The surface this nanobody covers on acyl-CoA thioesterase from Aliikangiella is mostly one face of a helix, with a little loop and strand beside it. The face is largely acidic, with a small hydrophobic patch in the middle and an arginine toward one end.

Target sequence: MDAFNHINNTVYFRYFENARIEYFERTNINALMQKTKIGPILGETECKYLAPLTYPDKITVGAKVTEIKEKRFSQHYEVFSHKMNKVVAKGRGEIVYFNYADAQTCRIPDEILAAIDRLENQVAGER

Starting nanobody: DVQLQASGGGSVQAGGSLRLSCVASQNTLSLDAIGWYRQVPGSQRERVALILPRRTLIAGSVEGRFTISRDNAKNSIYLQMNNLKPEDSAVYYCRAIKKDPYWGQGTQVTVSS

Predicted starting complex, target first:
């Protein structure tokens, strides 16, 4: 926290990570990785700071998939401040599918593609 | 619990066409995914095409030549294979996901030069 009681900007990447982990849980990515050693690795991430957060605040962090390719997918993140009633940060993550047993990239499994597609359909129907 | 019956394989000369059919034991709209894989002996099965609730996926190696489609009234999907090449020769399998994966029996496609 800086001299003006603002959140350190690196905390936003932790918010993105929490949302990404929740997403992976909902789509069974983590469970399949334990069984098969095939799972995600974060290739890139970025954050755009729109407004500073101050304590106390209630925040909501969202994640959605914006693009799917054979071996990777992209996520968009947003941080919403309930105190300010607006989005205060945006982010992006590039998720690469990886076979940890042979240390090579691999195709996203069908089960994961279907789970992502189903979850994104549910999110598209709600806001 | 999902049964899949694939058919339509056969022998064809290079440049020819074939249409594969897969009949599911239940409505394909109730499935999380359904599509086609192929396998050459000694290799892993390769995803060729997949239908998801909101999109379809086609492997880059067959893009522009193969088309996947669905007929909900017949609980069926199809793989239209045009401009076939010898490297397309394989056993083709229908695969579906409904919580768990299910495979159909293979149908042989043989493309002669």
């Amino acid at each position: 926290m800086d001299a003006f009681n603002h959140i350190n900007n690196t905390v936003y990447f932790r918010y993105f990570e929490n949302a990404r982990i929740e997403y992976f849980e909902r789509t069974n990515i983590n469970a399949l990785m334990q069984k098969t050693k095939i799972g995600p690795i974060l290739g890139e991430t970025e954050c755009k700071y729109l407004a500073p957060l101050t304590y106390p605040d209630k925040i909501t962090v969202g994640a959605k998939v914006t693009e799917i390719k054979e071996k990777r997918f992209s996520q968009h993140y947003e941080v919403f401040s309930h105190k300010m009633n607006k989005v205060v940060a945006k982010g992006r993550g590039e998720i690469v599918y990886f076979n940890y047993a042979d240390a090579q990239t691999c195709r996203i499994p069908d089960e994961i593609l279907a789970a992502i597609d189903r979850l994104e359909n549910q999110v598209a129907g709600e806001r | 619990d999902v049964q899949l019956q694939a058919s339509g394989g056969g022998s064809v000369q290079a440049g020819g066409s074939l249409r594969l059919s897969c009949v599911a034991s239940q409505n394909t709209l109730s499935l999380d995914a359904i599509g086609w894989y192929r396998q050459v002996p000694g290799s892993q099965r390769e995803r060729v095409a997949l239908i998801l609730p909101r999109r379809t996926l086609i492997a880059g190696s067959v893009e522009g030549r193969f088309t996947i489609s669905r007929d909900n009234a017949k609980n069926s999907i199809y793989l239209q294979m045009n401009n076939l090449k010898p490297e397309d020769s394989a056993v083709y399998y229908c695969r579906a996901i409904k919580k768990d994966p299910y495979w159909g029996q293979g149908t042989q496609v043989t493309v002669s030069s």

Every structure and every shift in binding described here was computed, not measured. Residues are numbered sequentially along each chain, without an antibody numbering scheme.

In the starting model, the binder's Tyr37, Arg47, Leu50 and Arg95 surrounded target Asp110, while its Arg95 and Ile97 met target Glu111. Binder Leu52 and Leu57 covered the hydrophobic patch formed by target Leu113 and Ala114. Farther along, binder Pro53, Arg54 and Arg55 gathered around target Asp117, and binder Asp32 paired with target Arg118. Each step was built on, and compared with, the best design so far, called the reference.

Step 1, I97R in CDR3, gave a large predicted loss. Binder Ile97 had rested against target Glu111, and the arginine variant could not be placed reliably. An opposite charge might seem a natural partner for glutamate, but binder Arg95 already paired with it, and another long cation may have crowded the site.

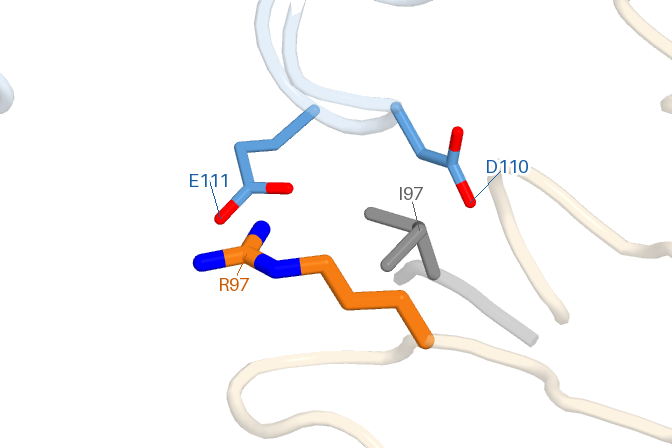
I97R beside target Asp110 and Glu111, with the old side chain in gray, the new one in orange and target residues in blue. The close-ups each come from a single predicted structure, whose polar contacts are dashed; some don't hold up in repeat predictions, and the text doesn't count them.

Step 2 tried L50Q+R54G in CDR2, and the predicted loss was again large. Binder Leu50 had touched target Asp110, and binder Arg54 had lain along target Asp117 and Asn121. No dependable pose emerged. Glutamine adds polarity, while glycine removes a side chain and loosens the backbone, so either could have been responsible.

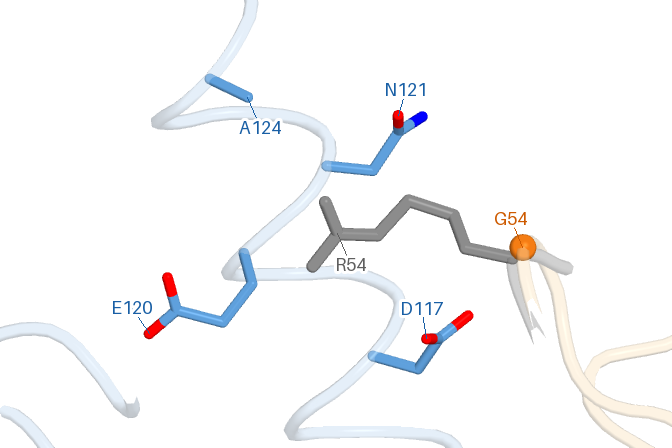
R54G near target Asp117, Glu120, Asn121 and Ala124, with the variant laid onto the reference pose.

A large predicted loss followed R54P+I97F in step 3. The backbone of binder Arg54 had hydrogen-bonded to target Asp117, and proline has no amide hydrogen to donate. Phenylalanine may also have been too bulky beside target Glu111. With the variant's placement uncertain, both explanations remained inferences.

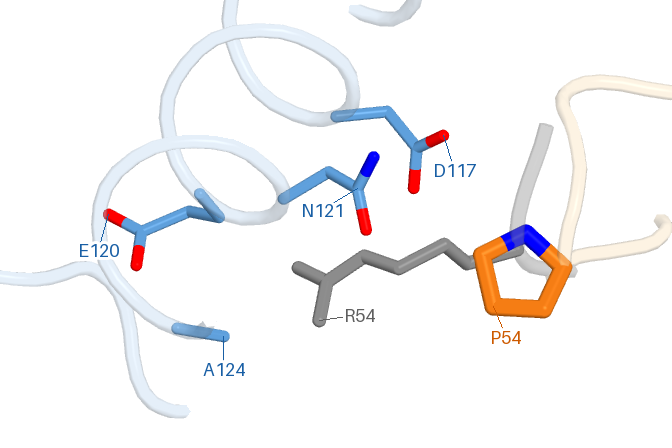
R54P overlaid on the reference pose, with target Asp117, Glu120, Asn121 and Ala124.

Step 4, D32Y+L52F, produced a predicted loss. In CDR1, tyrosine removed the charge that had paired binder Asp32 with target Arg118. In CDR2, a rigid ring replaced the leucine seated on target Leu113, Ala114 and Asp117. The new contacts could not be trusted, and the starting design remained the reference.

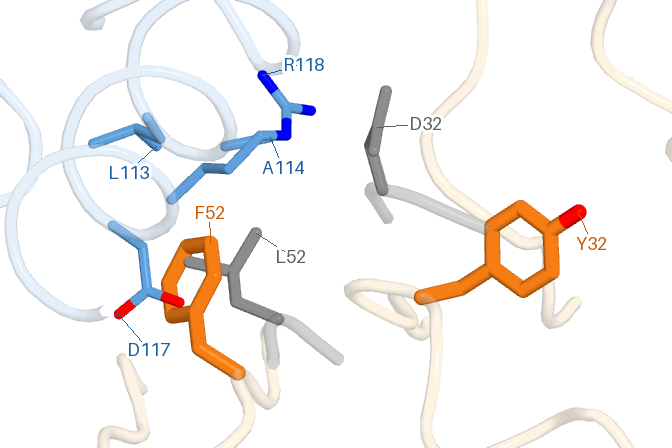
D32Y+L52F with target Leu113, Ala114, Asp117 and Arg118.

Step 5, P53F in CDR2, produced a predicted gain. Binder Pro53 had simply leaned on target Asp117, whereas Phe53 hydrogen-bonded to it through the backbone and lay against target Arg118 and Asn121. Replacing proline frees an amide hydrogen, a good partner for a carboxylate, and this plausibly helped along with the ring's contacts. Elsewhere, binder Tyr37 eased away from target Asp110, and binder Arg47 lost its bond to the backbone of target Ile108. P53F was carried forward.

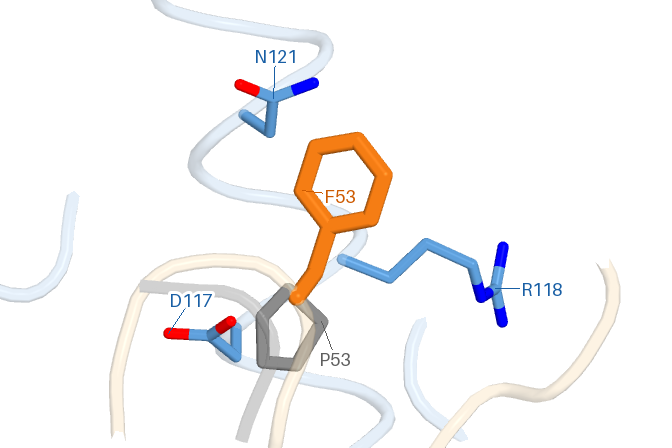
P53F with target Asp117, Arg118 and Asn121.

In step 6, L50G+L52M brought a large predicted loss. These binder leucines had covered target Asp110, Ala114 and Asp117, and without them the model found no convincing arrangement. Glycine probably left a gap, and flexible methionine may have fitted less snugly, but their effects were not separated.

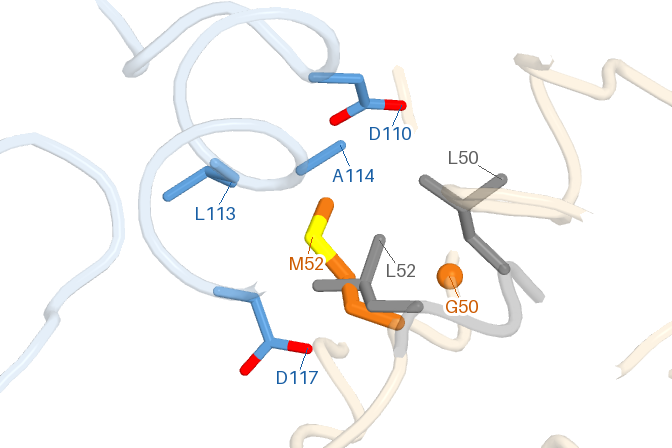
L50G+L52M with target Asp110, Leu113, Ala114 and Asp117.

Step 7 made the single change L52R, for a large predicted loss. Binder Leu52 had sat against target Ala114 and Asp117, and the arginine variant had no reliable pose. Although an aspartate lay within reach, burying a long, charged side chain over the hydrophobic patch was probably costly.

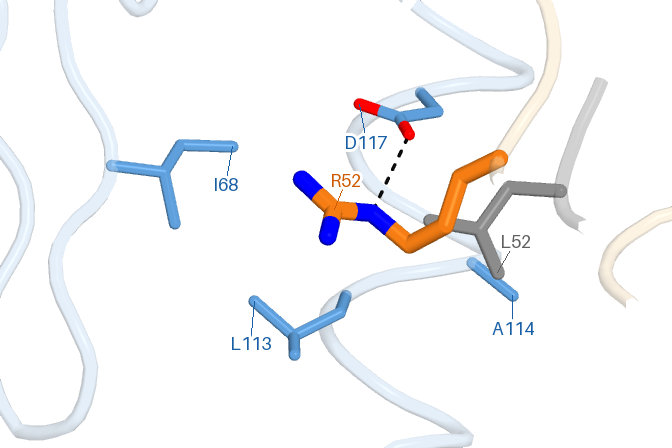
L52R among target Ile68, Leu113, Ala114 and Asp117.

L52F alone, in step 8, gave a predicted loss, though a milder one than arginine. Phenylalanine kept the position nonpolar, yet leucine's fit against target Ala114 and Asp117 gave way to an uncertain placement. Shape therefore seemed to matter here as well as hydrophobicity.

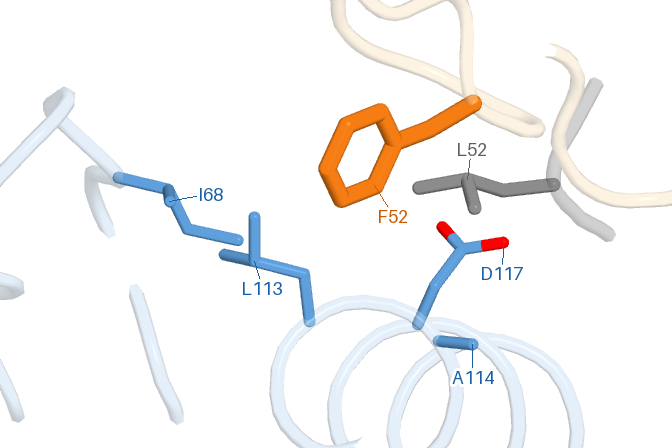
L52F among target Ile68, Leu113, Ala114 and Asp117.

Step 9 combined R54N+I97L and yielded a predicted gain. Binder Asn54 kept the backbone bond to target Asp117 and added a hydrogen bond to target Asn121, a pairing that suits amide side chains. Binder Leu97 stayed against target Glu111 but gave up isoleucine's contact with Asp110. Meanwhile, binder Arg47 regained its bond to target Ile108 and formed a salt bridge with target Glu70. Neither change could be credited alone, and both entered the reference.

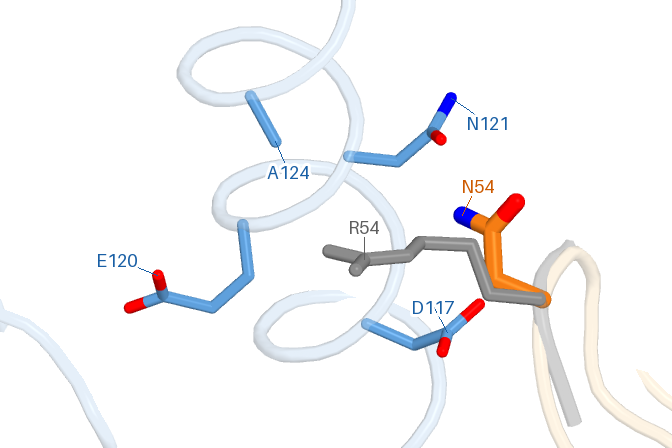
R54N with target Asp117, Glu120, Asn121 and Ala124.

With R95F+L97I in CDR3, step 10 showed a large predicted loss. Binder Arg95 had formed salt bridges with target Asp110 and Glu111, which phenylalanine cannot do, and the variant could not be positioned with confidence. Because isoleucine had served at binder position 97 in earlier references, the missing charge was the likelier cause, though it was not isolated.

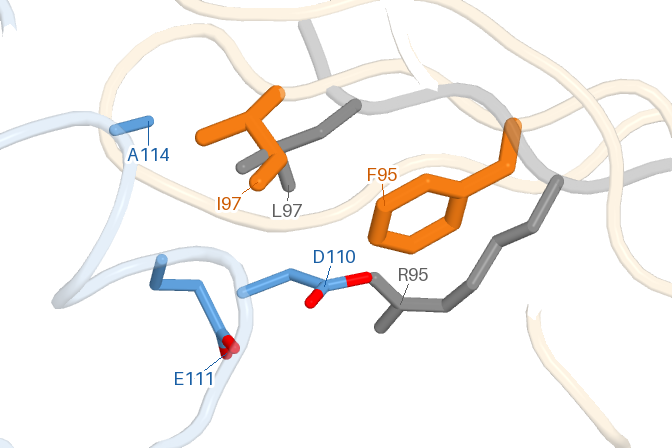
R95F+L97I with target Asp110, Glu111 and Ala114.

Step 11, D32H+N54T, also ended in a large predicted loss. Histidine removed the negative charge facing target Arg118, and branched threonine may have failed to reproduce asparagine's bond to target Asn121. No trustworthy pose was available to distinguish these possibilities.

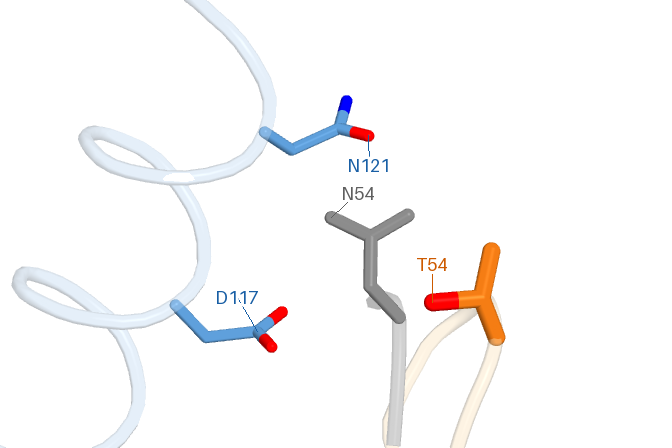
N54T beside target Asp117 and Asn121, with the variant laid onto the reference pose.

Step 12 introduced F53Q+P101Y, and the result was a predicted gain. Binder Gln53 kept the backbone bond to target Asp117, so that bond needed no aromatic ring. In CDR3, Pro101 had only grazed target Glu111, whereas Tyr101 lay against target Asp110 and Glu111 and hydrogen-bonded to the latter's backbone. Tyrosine's reach and polar tip plausibly suited this end of the helix, although neither change was tested alone. Binder Leu57 also reached target Ile68, while binder Arg95 lost its salt bridge to target Glu111. Both changes were kept.

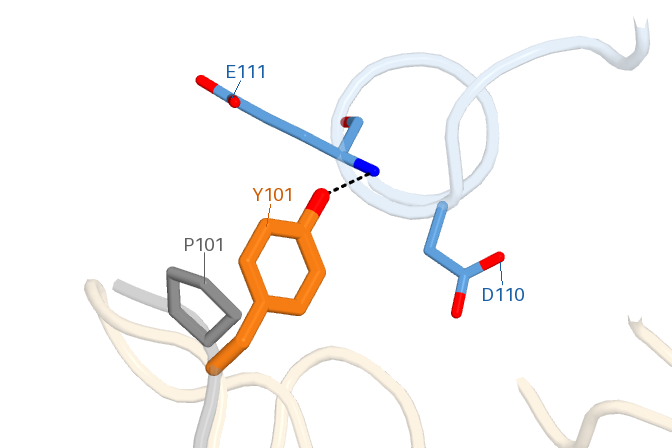
P101Y with target Asp110 and Glu111.

In step 13, L52M+Q53L left predicted binding essentially unchanged. Binder Met52 covered target Leu113, Ala114 and Asp117 as leucine had, and binder Leu53 preserved the backbone bond to target Asp117. Other contacts were traded: the backbone of binder Gly60 bonded to target Glu70, for example, while binder Asn54 lost its bond to target Asn121. The reference stood.

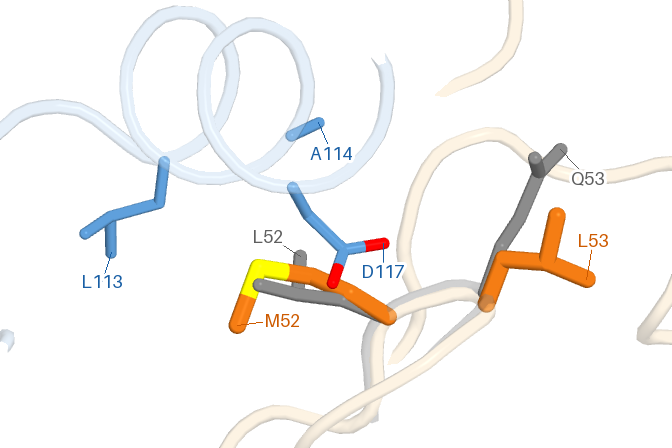
L52M+Q53L with target Leu113, Ala114 and Asp117.

Step 14 took L52M by itself and gave a predicted loss. The pose shifted, with binder Met52 leaving target Ala114 and touching target Ile68. Binder Asn54 lost its bond to target Asn121, and binder Leu57 came off target Ile68. Set beside step 13, this suggested that leucine at binder position 53 had offset the cost of methionine, so a neutral pair need not consist of neutral changes.

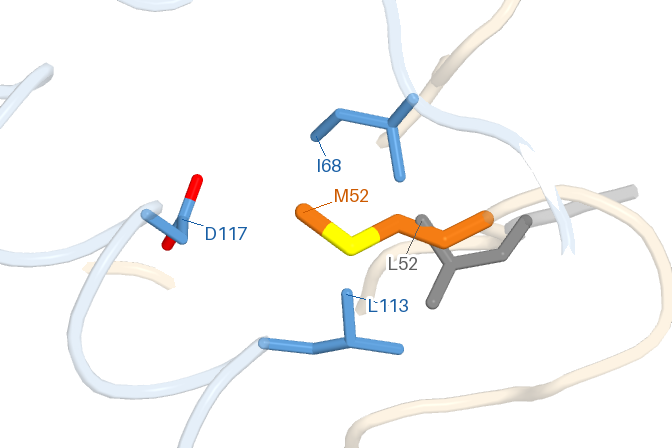
L52M with target Ile68, Leu113 and Asp117, the old binder laid onto the new pose.

L57V in CDR2, step 15, made no appreciable difference to the prediction. The shorter valine still touched target Leu113 but no longer reached Ile68, while binder Gly60 gained a backbone bond to target Glu70. These effects may have balanced, and the reference kept its leucine.

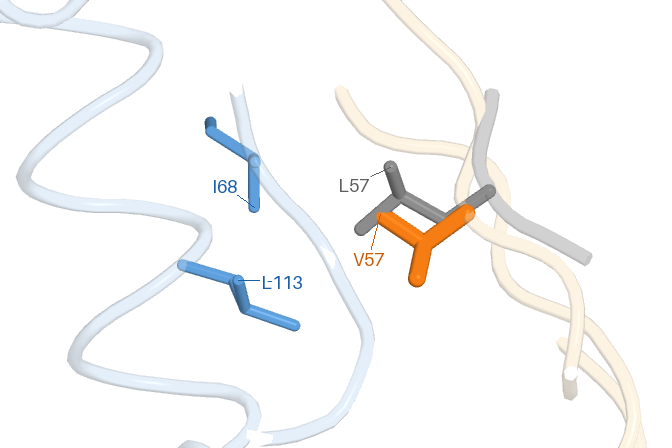
L57V with target Ile68 and Leu113.

Step 16, D32N+Q53N, led to a large predicted loss. The binder adopted a different pose, with its Asn32 against target Glu67 and its Asn53 touching target Lys69 and bonding to the backbone of target Ile68. Asparagine resembles aspartate in shape but lacks its charge, so losing the salt bridge to target Arg118 may have released the original pose. The shorter side chain at binder position 53 could also have contributed.

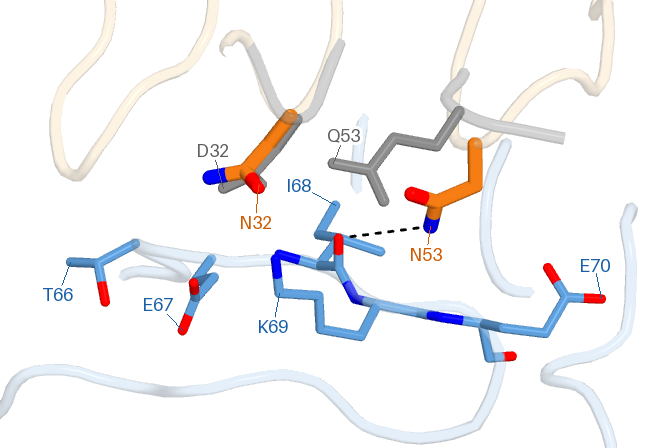
D32N+Q53N with target Thr66, Glu67, Ile68, Lys69 and Glu70, the old binder laid onto the new pose.

The best design overall was the reference from step 12, which differed from the start by P53Q+R54N+I97L+P101Y. It showed a large predicted gain over the starting nanobody, with an interface modelled at moderate confidence.

Final nanobody: DVQLQASGGGSVQAGGSLRLSCVASQNTLSLDAIGWYRQVPGSQRERVALILQNRTLIAGSVEGRFTISRDNAKNSIYLQMNNLKPEDSAVYYCRALKKDYYWGQGTQVTVSS

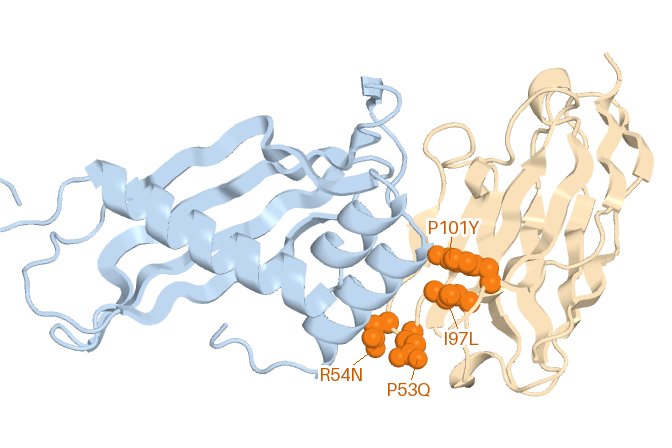
The whole final complex, with the target in pale blue, the binder in pale orange and the side chains that differ from the start as orange spheres.

Taken together, the predictions favored a binder that matched the charges along the helix: Arg47 and Arg95 at target Asp110, Arg55 at target Asp117, and Asp32 at target Arg118. Between these they favored aliphatic side chains, above all binder Leu52 on target Leu113 and Ala114, flanked by binder Leu50 and by leucine or valine at position 57. Binder positions 53 and 54 did best with backbone amides free to bond to target Asp117. Position 53 accepted several side chains, while binder Asn54 also reached target Asn121. Around target Glu111, the favored design carried Leu97 and Tyr101, each introduced with another change.

The predictions argued most directly against arginine, phenylalanine or a lone methionine substitution at binder position 52, and against arginine at 97. With the weaker evidence of paired changes, they also discouraged removing the binder's charge at 32 or 95, replacing its Leu50 with glycine or glutamine, and placing glycine, proline or threonine at 54.